The starting design is a 65-residue helical minibinder set against a DUF4364 family protein from Eubacteriales. All structures and outcomes here are predicted by computation, and none is measured.

Target sequence: MFVNTPQQLAEKKLLLLYILNEIEGALTNSQITQFVLENDMMNYFMLQQFLAELKESGFVHEGEGGHIQLFSITEKGRNTLNYFINRIPQHQKLEINNLIAFKKESFLGGTEIKADYTQLKDATFAIKLMIIENNVPIVNLKLNVSSQQRAKEICENWRKDAVGIYGKIMEML

Starting binder: MIREIIRLLKYLSPEELKEHREFFKARYRKAYNTKDPKEREKRLREIENLFPPFLVFLRKRKAQQ

This is the structural model for those sequences.
């Protein structure tokens, strides 16, 4: 096994940034680790060091979802990736895109999305929205609305893209 | 989860065991050398957040044996 050159290390960090960009969502460290190790992209210790460095540089954000941390690419990270995107060989980009498309449903397999509503005594509706990762609630939101139609729409929208909605909320806070 | 991690360490090569030990030892040393209690707790929590993905790695090594 040879020591990685500084150029090879920079390329692996860029590759990690590309992966996060193409997934178009927030992932737990365990999900990122599973993807990277299953495809033999880099070892565990290198991966964790690169994630920490990308976070420190502001290219990756580790969100505050309870005790489970979600990683996502930042605008600064996307701009940096776009500037250097041609350093990633085209065949490697295509390979990663295929792997992401194939694995996208398995990323959701350890994540449970819940959305329910109930009518209260005052004729309003209590909505409960959750993201659960490996039996740990990352997000638990409770809302009150006056319309059953609105409660139903909110639940449907959550089921369609809970992770994206949560990401937007975390950006606003 | 720590008991499972300890049990699974036997599936690592000697080189991986050394890398594991140095990786976590360096991070614990940095955390405990931090004087500000709030910053020290933050660094300790960051180390704890590495255990679930480390378990993913260990389970992969077990499956490869």
């Amino acid at each position: 096994m040879f020591v990685n050159t500084p150029q090879q290390l920079a390329e692996k960090k860029l590759l990690l940034l590309y992966i996060l960009n193409e997934i178009e969502g927030a992932l737990t460290n365990s999900q990122i680790t599973q993807f990277v190790l299953e495809n033999d992209m880099m070892n565990y210790f290198m991966l964790q060091q690169f994630l920490a460095e990308l976070k420190e540089s502001g290219f990756v954000h580790e969100g505050e979802g309870g005790h489970i941390q979600l990683f996502s690419i930042t605008e600064k990270g996307r701009n940096t990736l776009n500037y250097f995107i041609n350093r990633i060989p085209q065949h490697q980009k295509l390979e990663i895109n295929n792997l992401i498309a194939f694995k996208k449903e398995s990323f959701l397999g350890g994540t449970e999305i819940k959305a329910d509503y109930t009518q209260l005594k005052d004729a309003t509706f209590a909505i409960k929205l959750m993201i659960i990762e490996n039996n740990v609630p990352i997000v638990n939101l409770k809302l009150n609305v006056s319309s059953q139609q609105r409660a139903k729409e909110i639940c449907e929208n959550w089921r369609k893209d809970a992770v994206g909605i949560y990401g937007k909320i975390m950006e606003m806070l | 989860m720590i008991r499972e991690i300890i049990r699974l360490l036997k599936y690592l090569s000697p080189e991986e065991l050394k890398e594991h030990r140095e990786f976590f030892k360096a991070r614990y040393r940095k955390a405990y050398n931090t004087k500000d209690p709030k910053e020290r707790e933050k660094r300790l929590r960051e180390i704890e957040n590495l255990f679930p993905p480390f378990l993913v790695f260990l389970r992969k090594r077990k499956a490869q044996q």

From the binder's second helix, Glu19, His20 and Phe23 gather around target Phe45, while Arg27 hydrogen-bonds to target Gln49. From its third helix, Pro53, Phe54, Val56 and Phe57 cover a helical patch that includes target Thr33, Leu37, Tyr44 and Phe45. Binder Glu46 and Lys60 form salt bridges with target Lys55 and Asp40, respectively. Each candidate is made from the current lead, initially this design, and compared with it.

## Candidate 1

In the model, does p.Phe57Ile tighten or loosen the complex?

Result: It loosens it greatly. Binder Phe57 rests against target Leu37, Tyr44 and Phe45, whereas the isoleucine variant cannot be placed reliably. A shorter, β-branched side chain may cover this hydrophobic patch poorly.

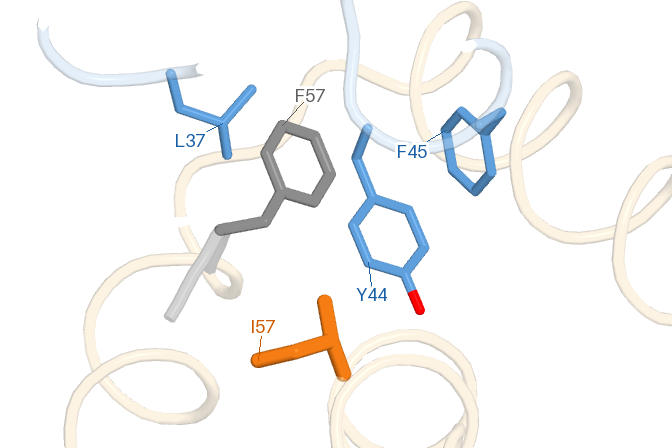
Mutation p.Phe57Ile is overlaid on the earlier pose, with the old side chain gray, the new one orange and target Leu37, Tyr44 and Phe45 blue. Only one of the repeated predictions is pictured each time, with dashes for its possible hydrogen bonds; a bond that most other predictions lack is treated as absent in the text.

## Candidate 2

Should the p.Pro52Lys variant bind worse than the current lead?

Result: Yes, it is predicted to bind far worse. Binder Pro52, in the third helix, only grazes target Ser30, yet lysine leaves the docking uncertain. Proline's rigid ring may help position its neighbours.

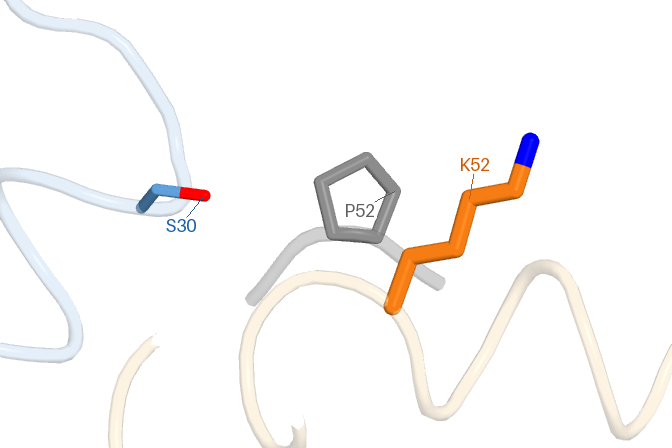
Mutation p.Pro52Lys is shown beside target Ser30.

## Candidate 3

How does p.Phe54Thr affect the bound state?

Result: The modelled bound state is strongly destabilised. Binder Phe54 meets target Tyr44 and Phe45, but no dependable arrangement emerges with threonine. A small polar side chain probably cannot replace the packing between rings.

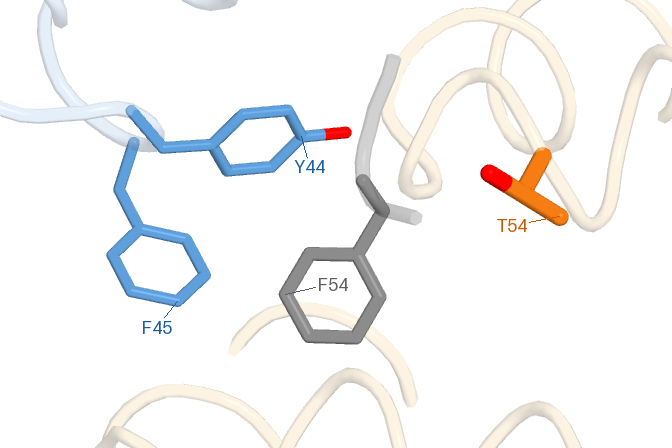
Mutation p.Phe54Thr is overlaid on the earlier pose near target Tyr44 and Phe45.

## Candidate 4

Would p.Phe54Tyr hurt the binder's grip?

Result: No, the predicted grip improves greatly, and this variant becomes the current lead. Tyrosine keeps an aromatic ring against target Tyr44 and Phe45. Its partners are the same as phenylalanine's, so the contacts do not explain the gain.

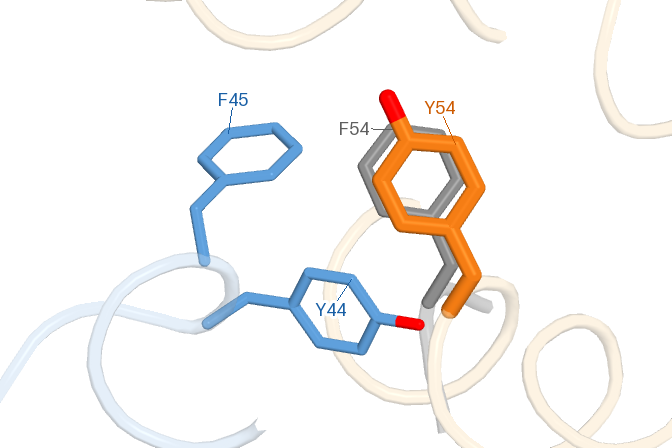
Mutation p.Phe54Tyr is shown with target Tyr44 and Phe45.

## Candidate 5

Is the combination of p.Ile6Lys, p.Arg7Lys and p.Tyr54Phe favourable or unfavourable for binding?

Result: Neither; it is predicted to be about neutral, and the current lead keeps Tyr54. Binder positions 6 and 7, in the first helix, make no lasting target contact before or after, and either ring at 54 meets target Tyr44 and Phe45. The contacts leave unexplained why undoing the previous mutation costs so little in this company.

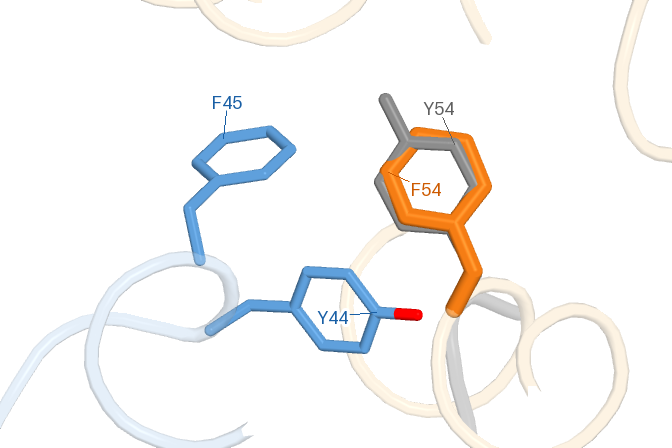
Mutation p.Tyr54Phe appears beside target Tyr44 and Phe45.

## Candidate 6

True or false: p.Glu19Met makes a weaker binder?

Result: False, predicted binding strengthens, and Met19 joins Tyr54 in the current lead. Before the mutation, binder Glu19 lies against target Phe45 and hydrogen-bonds to target Asn43. Methionine gives up that bond but keeps the packing, and its nonpolar chain plausibly suits the ring better than a charged one.

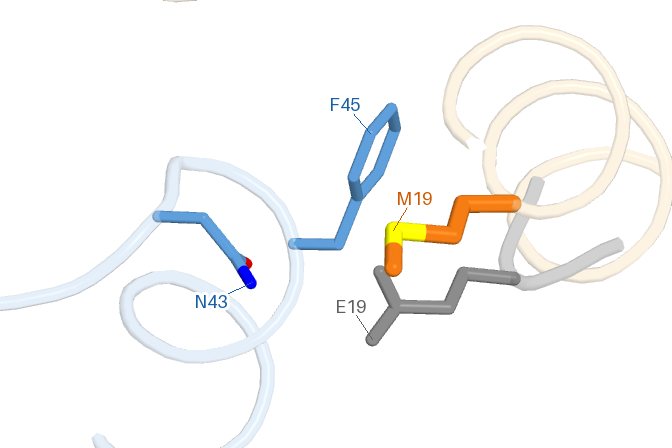
Mutation p.Glu19Met is shown with target Asn43 and Phe45.

## Candidate 7

Does p.Phe57Leu tighten or loosen the modelled complex?

Result: It loosens it greatly. Binder Phe57 spans target Leu37, Tyr44 and Phe45, and with leucine the binder finds no convincing placement. Leucine is hydrophobic but smaller, and may leave too much unfilled in this sequence.

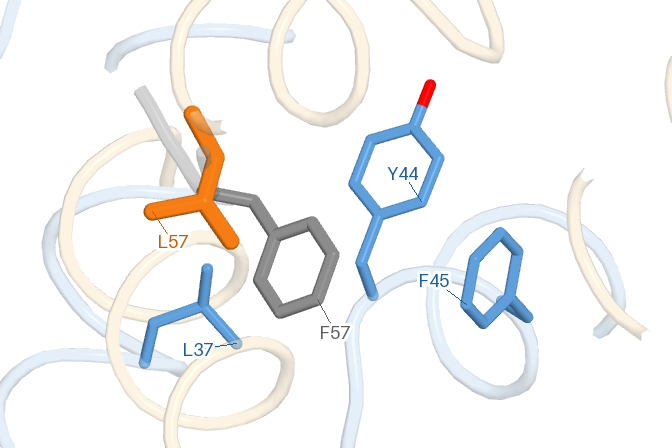
Mutation p.Phe57Leu is overlaid on the earlier pose beside target Leu37, Tyr44 and Phe45.

## Candidate 8

Is the p.Glu16His variant expected to bind worse than the current lead?

Result: Yes, its predicted binding is worse. Both side chains at binder position 16, in the second helix, merely brush target Phe45, so the contacts offer no clear reason.

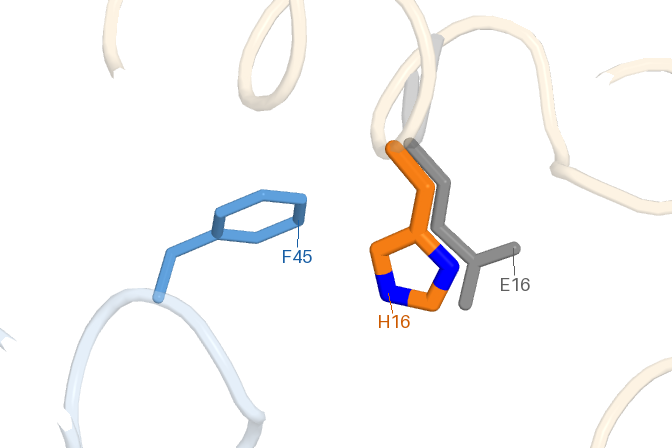
Mutation p.Glu16His appears near target Phe45.

## Candidate 9

What do p.His20Phe, p.Pro52Ala and p.Lys60Leu together do to the bound state?

Result: They strongly destabilise it in the model. The original residues touch target Phe45, Ser30 (lightly) and Leu37, respectively, while the variant has no trustworthy docking. Losing binder Pro52 may contribute, as in candidate 2, but the three effects cannot be separated.

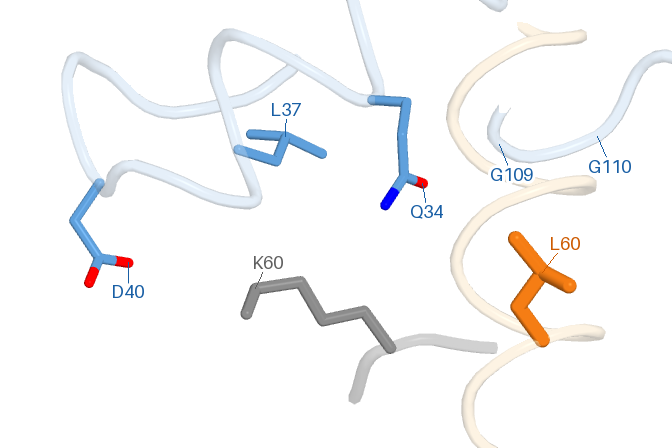
Mutation p.Lys60Leu is overlaid on the earlier pose, with target residues including Gln34, Leu37 and Asp40.

## Candidate 10

Would combining p.His20Met, p.Tyr54Phe and p.Phe57Leu hurt the binder's hold?

Result: No, the predicted hold improves, and all three enter the current lead alongside Met19. Binder Met20 keeps histidine's contact with target Phe45, and binder Phe54 still meets target Tyr44 and Phe45. Binder Leu57 retains target Leu37 and Tyr44 but no longer reaches Phe45.

The leucine that fares so badly in candidate 7 is thus accommodated here. Since these positions surround the same target ring, they may repack as a group, and no single mutation can take the credit.

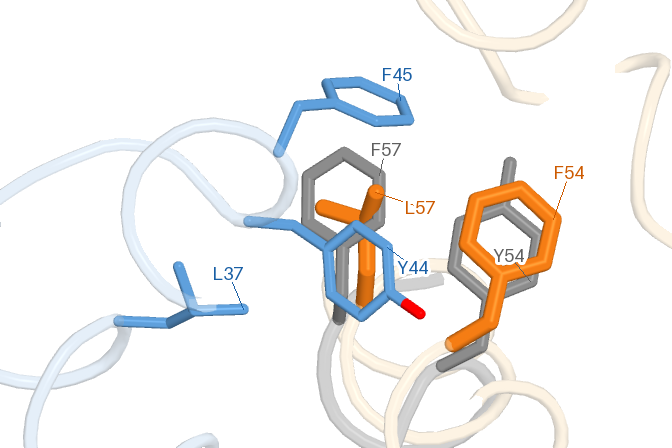
Mutations p.Phe57Leu and p.Tyr54Phe are shown with target Leu37, Tyr44 and Phe45.

## Candidate 11

Are p.Phe23His, p.Phe54Met and p.Leu57Met jointly favourable or unfavourable?

Result: They are strongly unfavourable for predicted binding. In the current lead, Phe23 contacts target Phe45 and Gln48, while Phe54 and Leu57 between them cover target Leu37, Tyr44 and Phe45. The variant's position is unresolved. A more polar ring and two flexible chains may fit this surface poorly, though their shares are unknown.

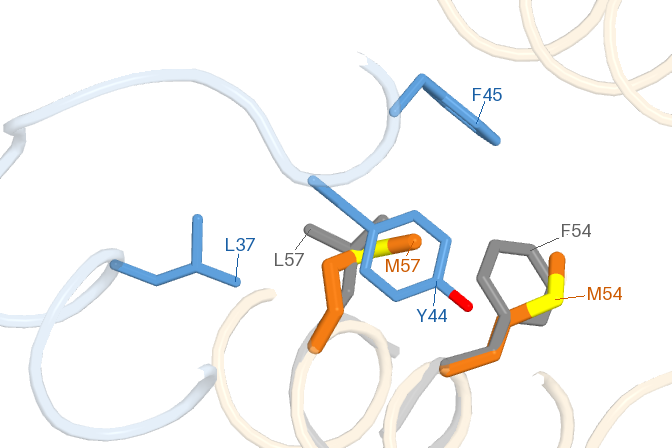
Mutations p.Leu57Met and p.Phe54Met appear beside target Leu37, Tyr44 and Phe45.

## Candidate 12

True or false: p.Met20Phe, p.Leu57Phe and p.Lys62Ala together weaken binding?

Result: True, computed binding is weaker. Binder position 20 still meets target Phe45, and Phe57 reaches that ring again, but binder Val56 loses target Ser30. Binder position 62 has no stable contact either way. The added rings might crowd the patch and shift the third helix, although no mutation is isolated.

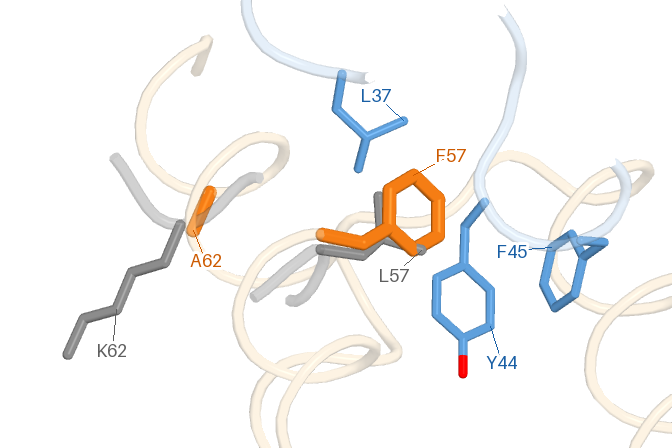
Mutations p.Leu57Phe and p.Lys62Ala are shown with target Leu37, Tyr44 and Phe45.

## Candidate 13

Does p.Phe23Ile tighten or loosen the computed complex?

Result: It loosens it greatly. Isoleucine keeps the contact with target Phe45 but loses Gln48. Binder Arg27 also loses its hydrogen bond to target Gln49, and binder Pro53 leaves target Tyr44, while binder Glu16 settles against target Phe45. These scattered changes suggest that the ring at 23 helps seat both helices.

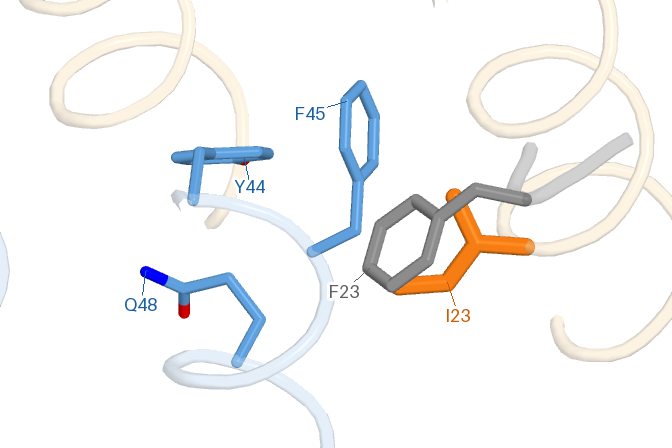
Mutation p.Phe23Ile appears with target Tyr44, Phe45 and Gln48.

## Candidate 14

Should the p.Leu17Lys variant bind worse than the current lead?

Result: No, predicted binding is about the same, and the mutation is not kept. Although binder position 17 lies in the second helix, neither side chain steadily engages the target, which probably explains why a charge is tolerated.

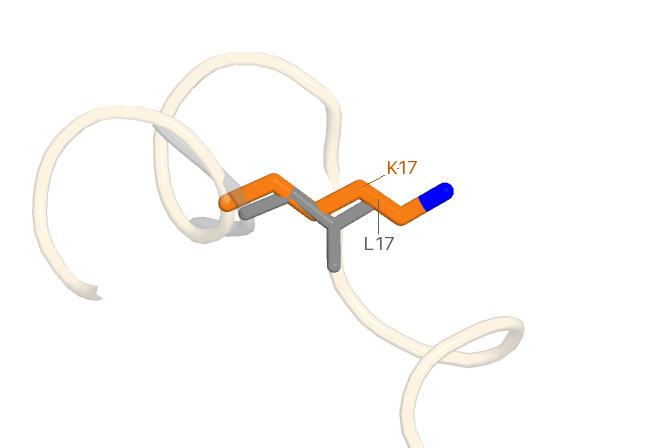
Mutation p.Leu17Lys is shown with no target residue close enough to draw.

## Candidate 15

How would you characterise the impact of p.Arg43Lys on the bound state?

Result: The modelled bound state is essentially unaltered, and the current lead stands. This third-helix swap preserves the positive charge, and neither residue has a persistent target partner.

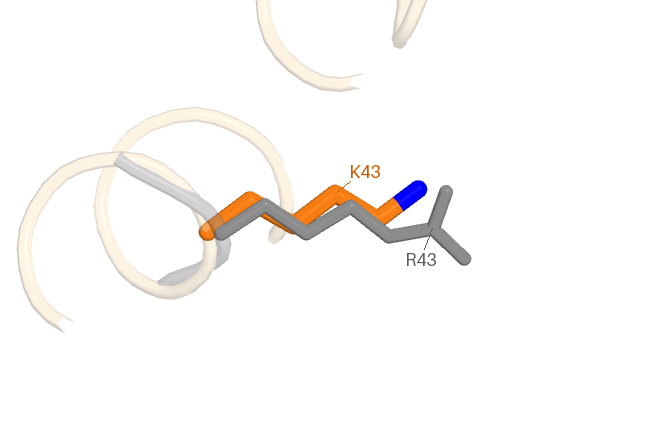
Mutation p.Arg43Lys appears without any nearby target residue.

## Candidate 16

Would p.Arg3Lys hurt the binder's grip?

Result: No, binding is expected to hold steady, and the current lead keeps Arg3. Both residues are positive, and neither makes sustained target contact from this first-helix position.

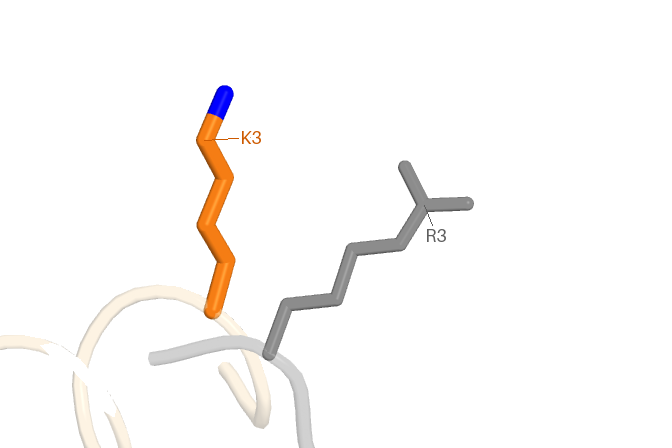
Mutation p.Arg3Lys is shown with no target residue in drawing range.

## Candidate 17

Is p.Phe24Tyr favourable or unfavourable for binding?

Result: It is predicted to be strongly unfavourable. Binder Phe24, in the second helix, only skims target Tyr44, yet the tyrosine variant has no reliable binding geometry. The added hydroxyl might disturb the binder's own packing, but the contacts do not establish a cause.

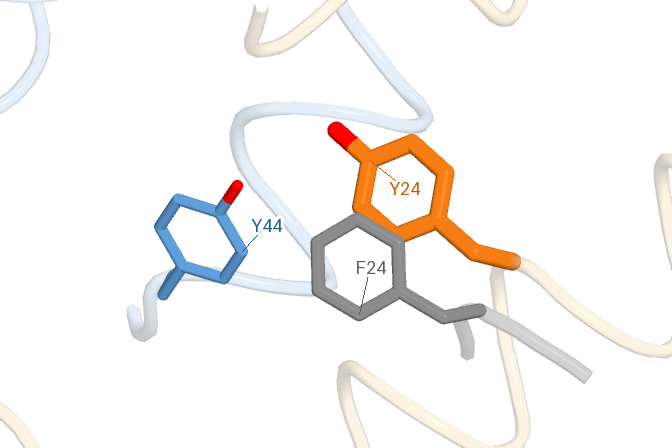
Mutation p.Phe24Tyr appears beside target Tyr44.

## Candidate 18

True or false: p.Glu46Ser makes a weaker binder?

Result: False; predicted binding barely shifts, and the current lead stays. Binder Glu46 forms a salt bridge with target Lys55, whereas serine makes no steady contact. The bridge may be worth little because pairing charges costs them favourable interactions with water.

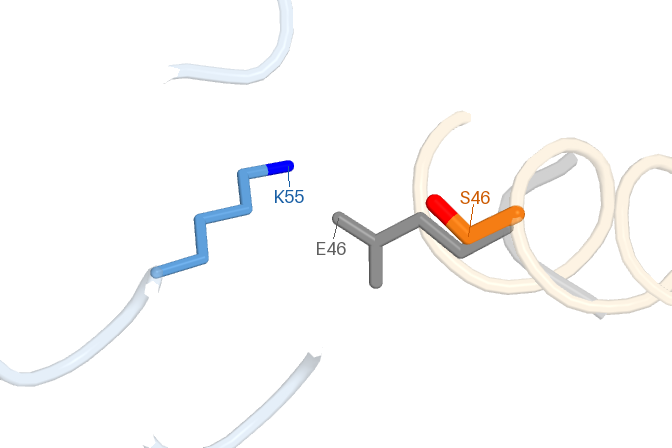
Mutation p.Glu46Ser is shown with target Lys55.

## What the target wants

The best design overall is candidate 10, predicted to bind far better than the start and with a confidently modelled interface. It carries p.Glu19Met, p.His20Met and p.Phe57Leu, with position 54 back at phenylalanine.

Final binder: MIREIIRLLKYLSPEELKMMREFFKARYRKAYNTKDPKEREKRLREIENLFPPFLVLLRKRKAQQ

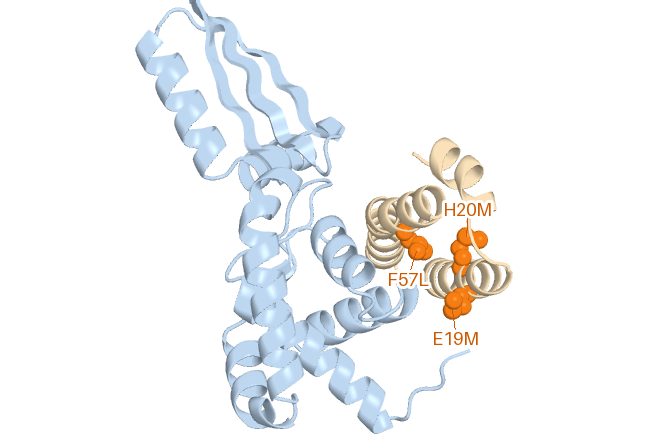
The final complex shows the target in pale blue and the binder in pale orange, with side chains that differ from the start as orange spheres.

The predictions favour well-fitted nonpolar cover over target Leu37, Tyr44 and Phe45. On the binder, that means methionine at 19, phenylalanine at 23 and an aromatic ring at 54. Position 57 takes phenylalanine, or leucine when accompanied by Met20 and Phe54, so these positions are best chosen together.

The best design also keeps binder Pro53 and Val56 against target Thr33, along with hydrogen bonds from binder Arg27 to target Gln49 and from the backbone of binder Leu50 to target Tyr44, although no candidate mutates these residues. Binder positions 3, 17 and 43 tolerate lysine, and the salt bridge at 46 appears dispensable.

The predictions argue against replacing binder Pro52, putting tyrosine at 24 or histidine at 16, even though these positions scarcely touch the target. They also strongly disfavour trading the binder's central rings for the β-branched residues tried: isoleucine at 23 or 57, and threonine at 54.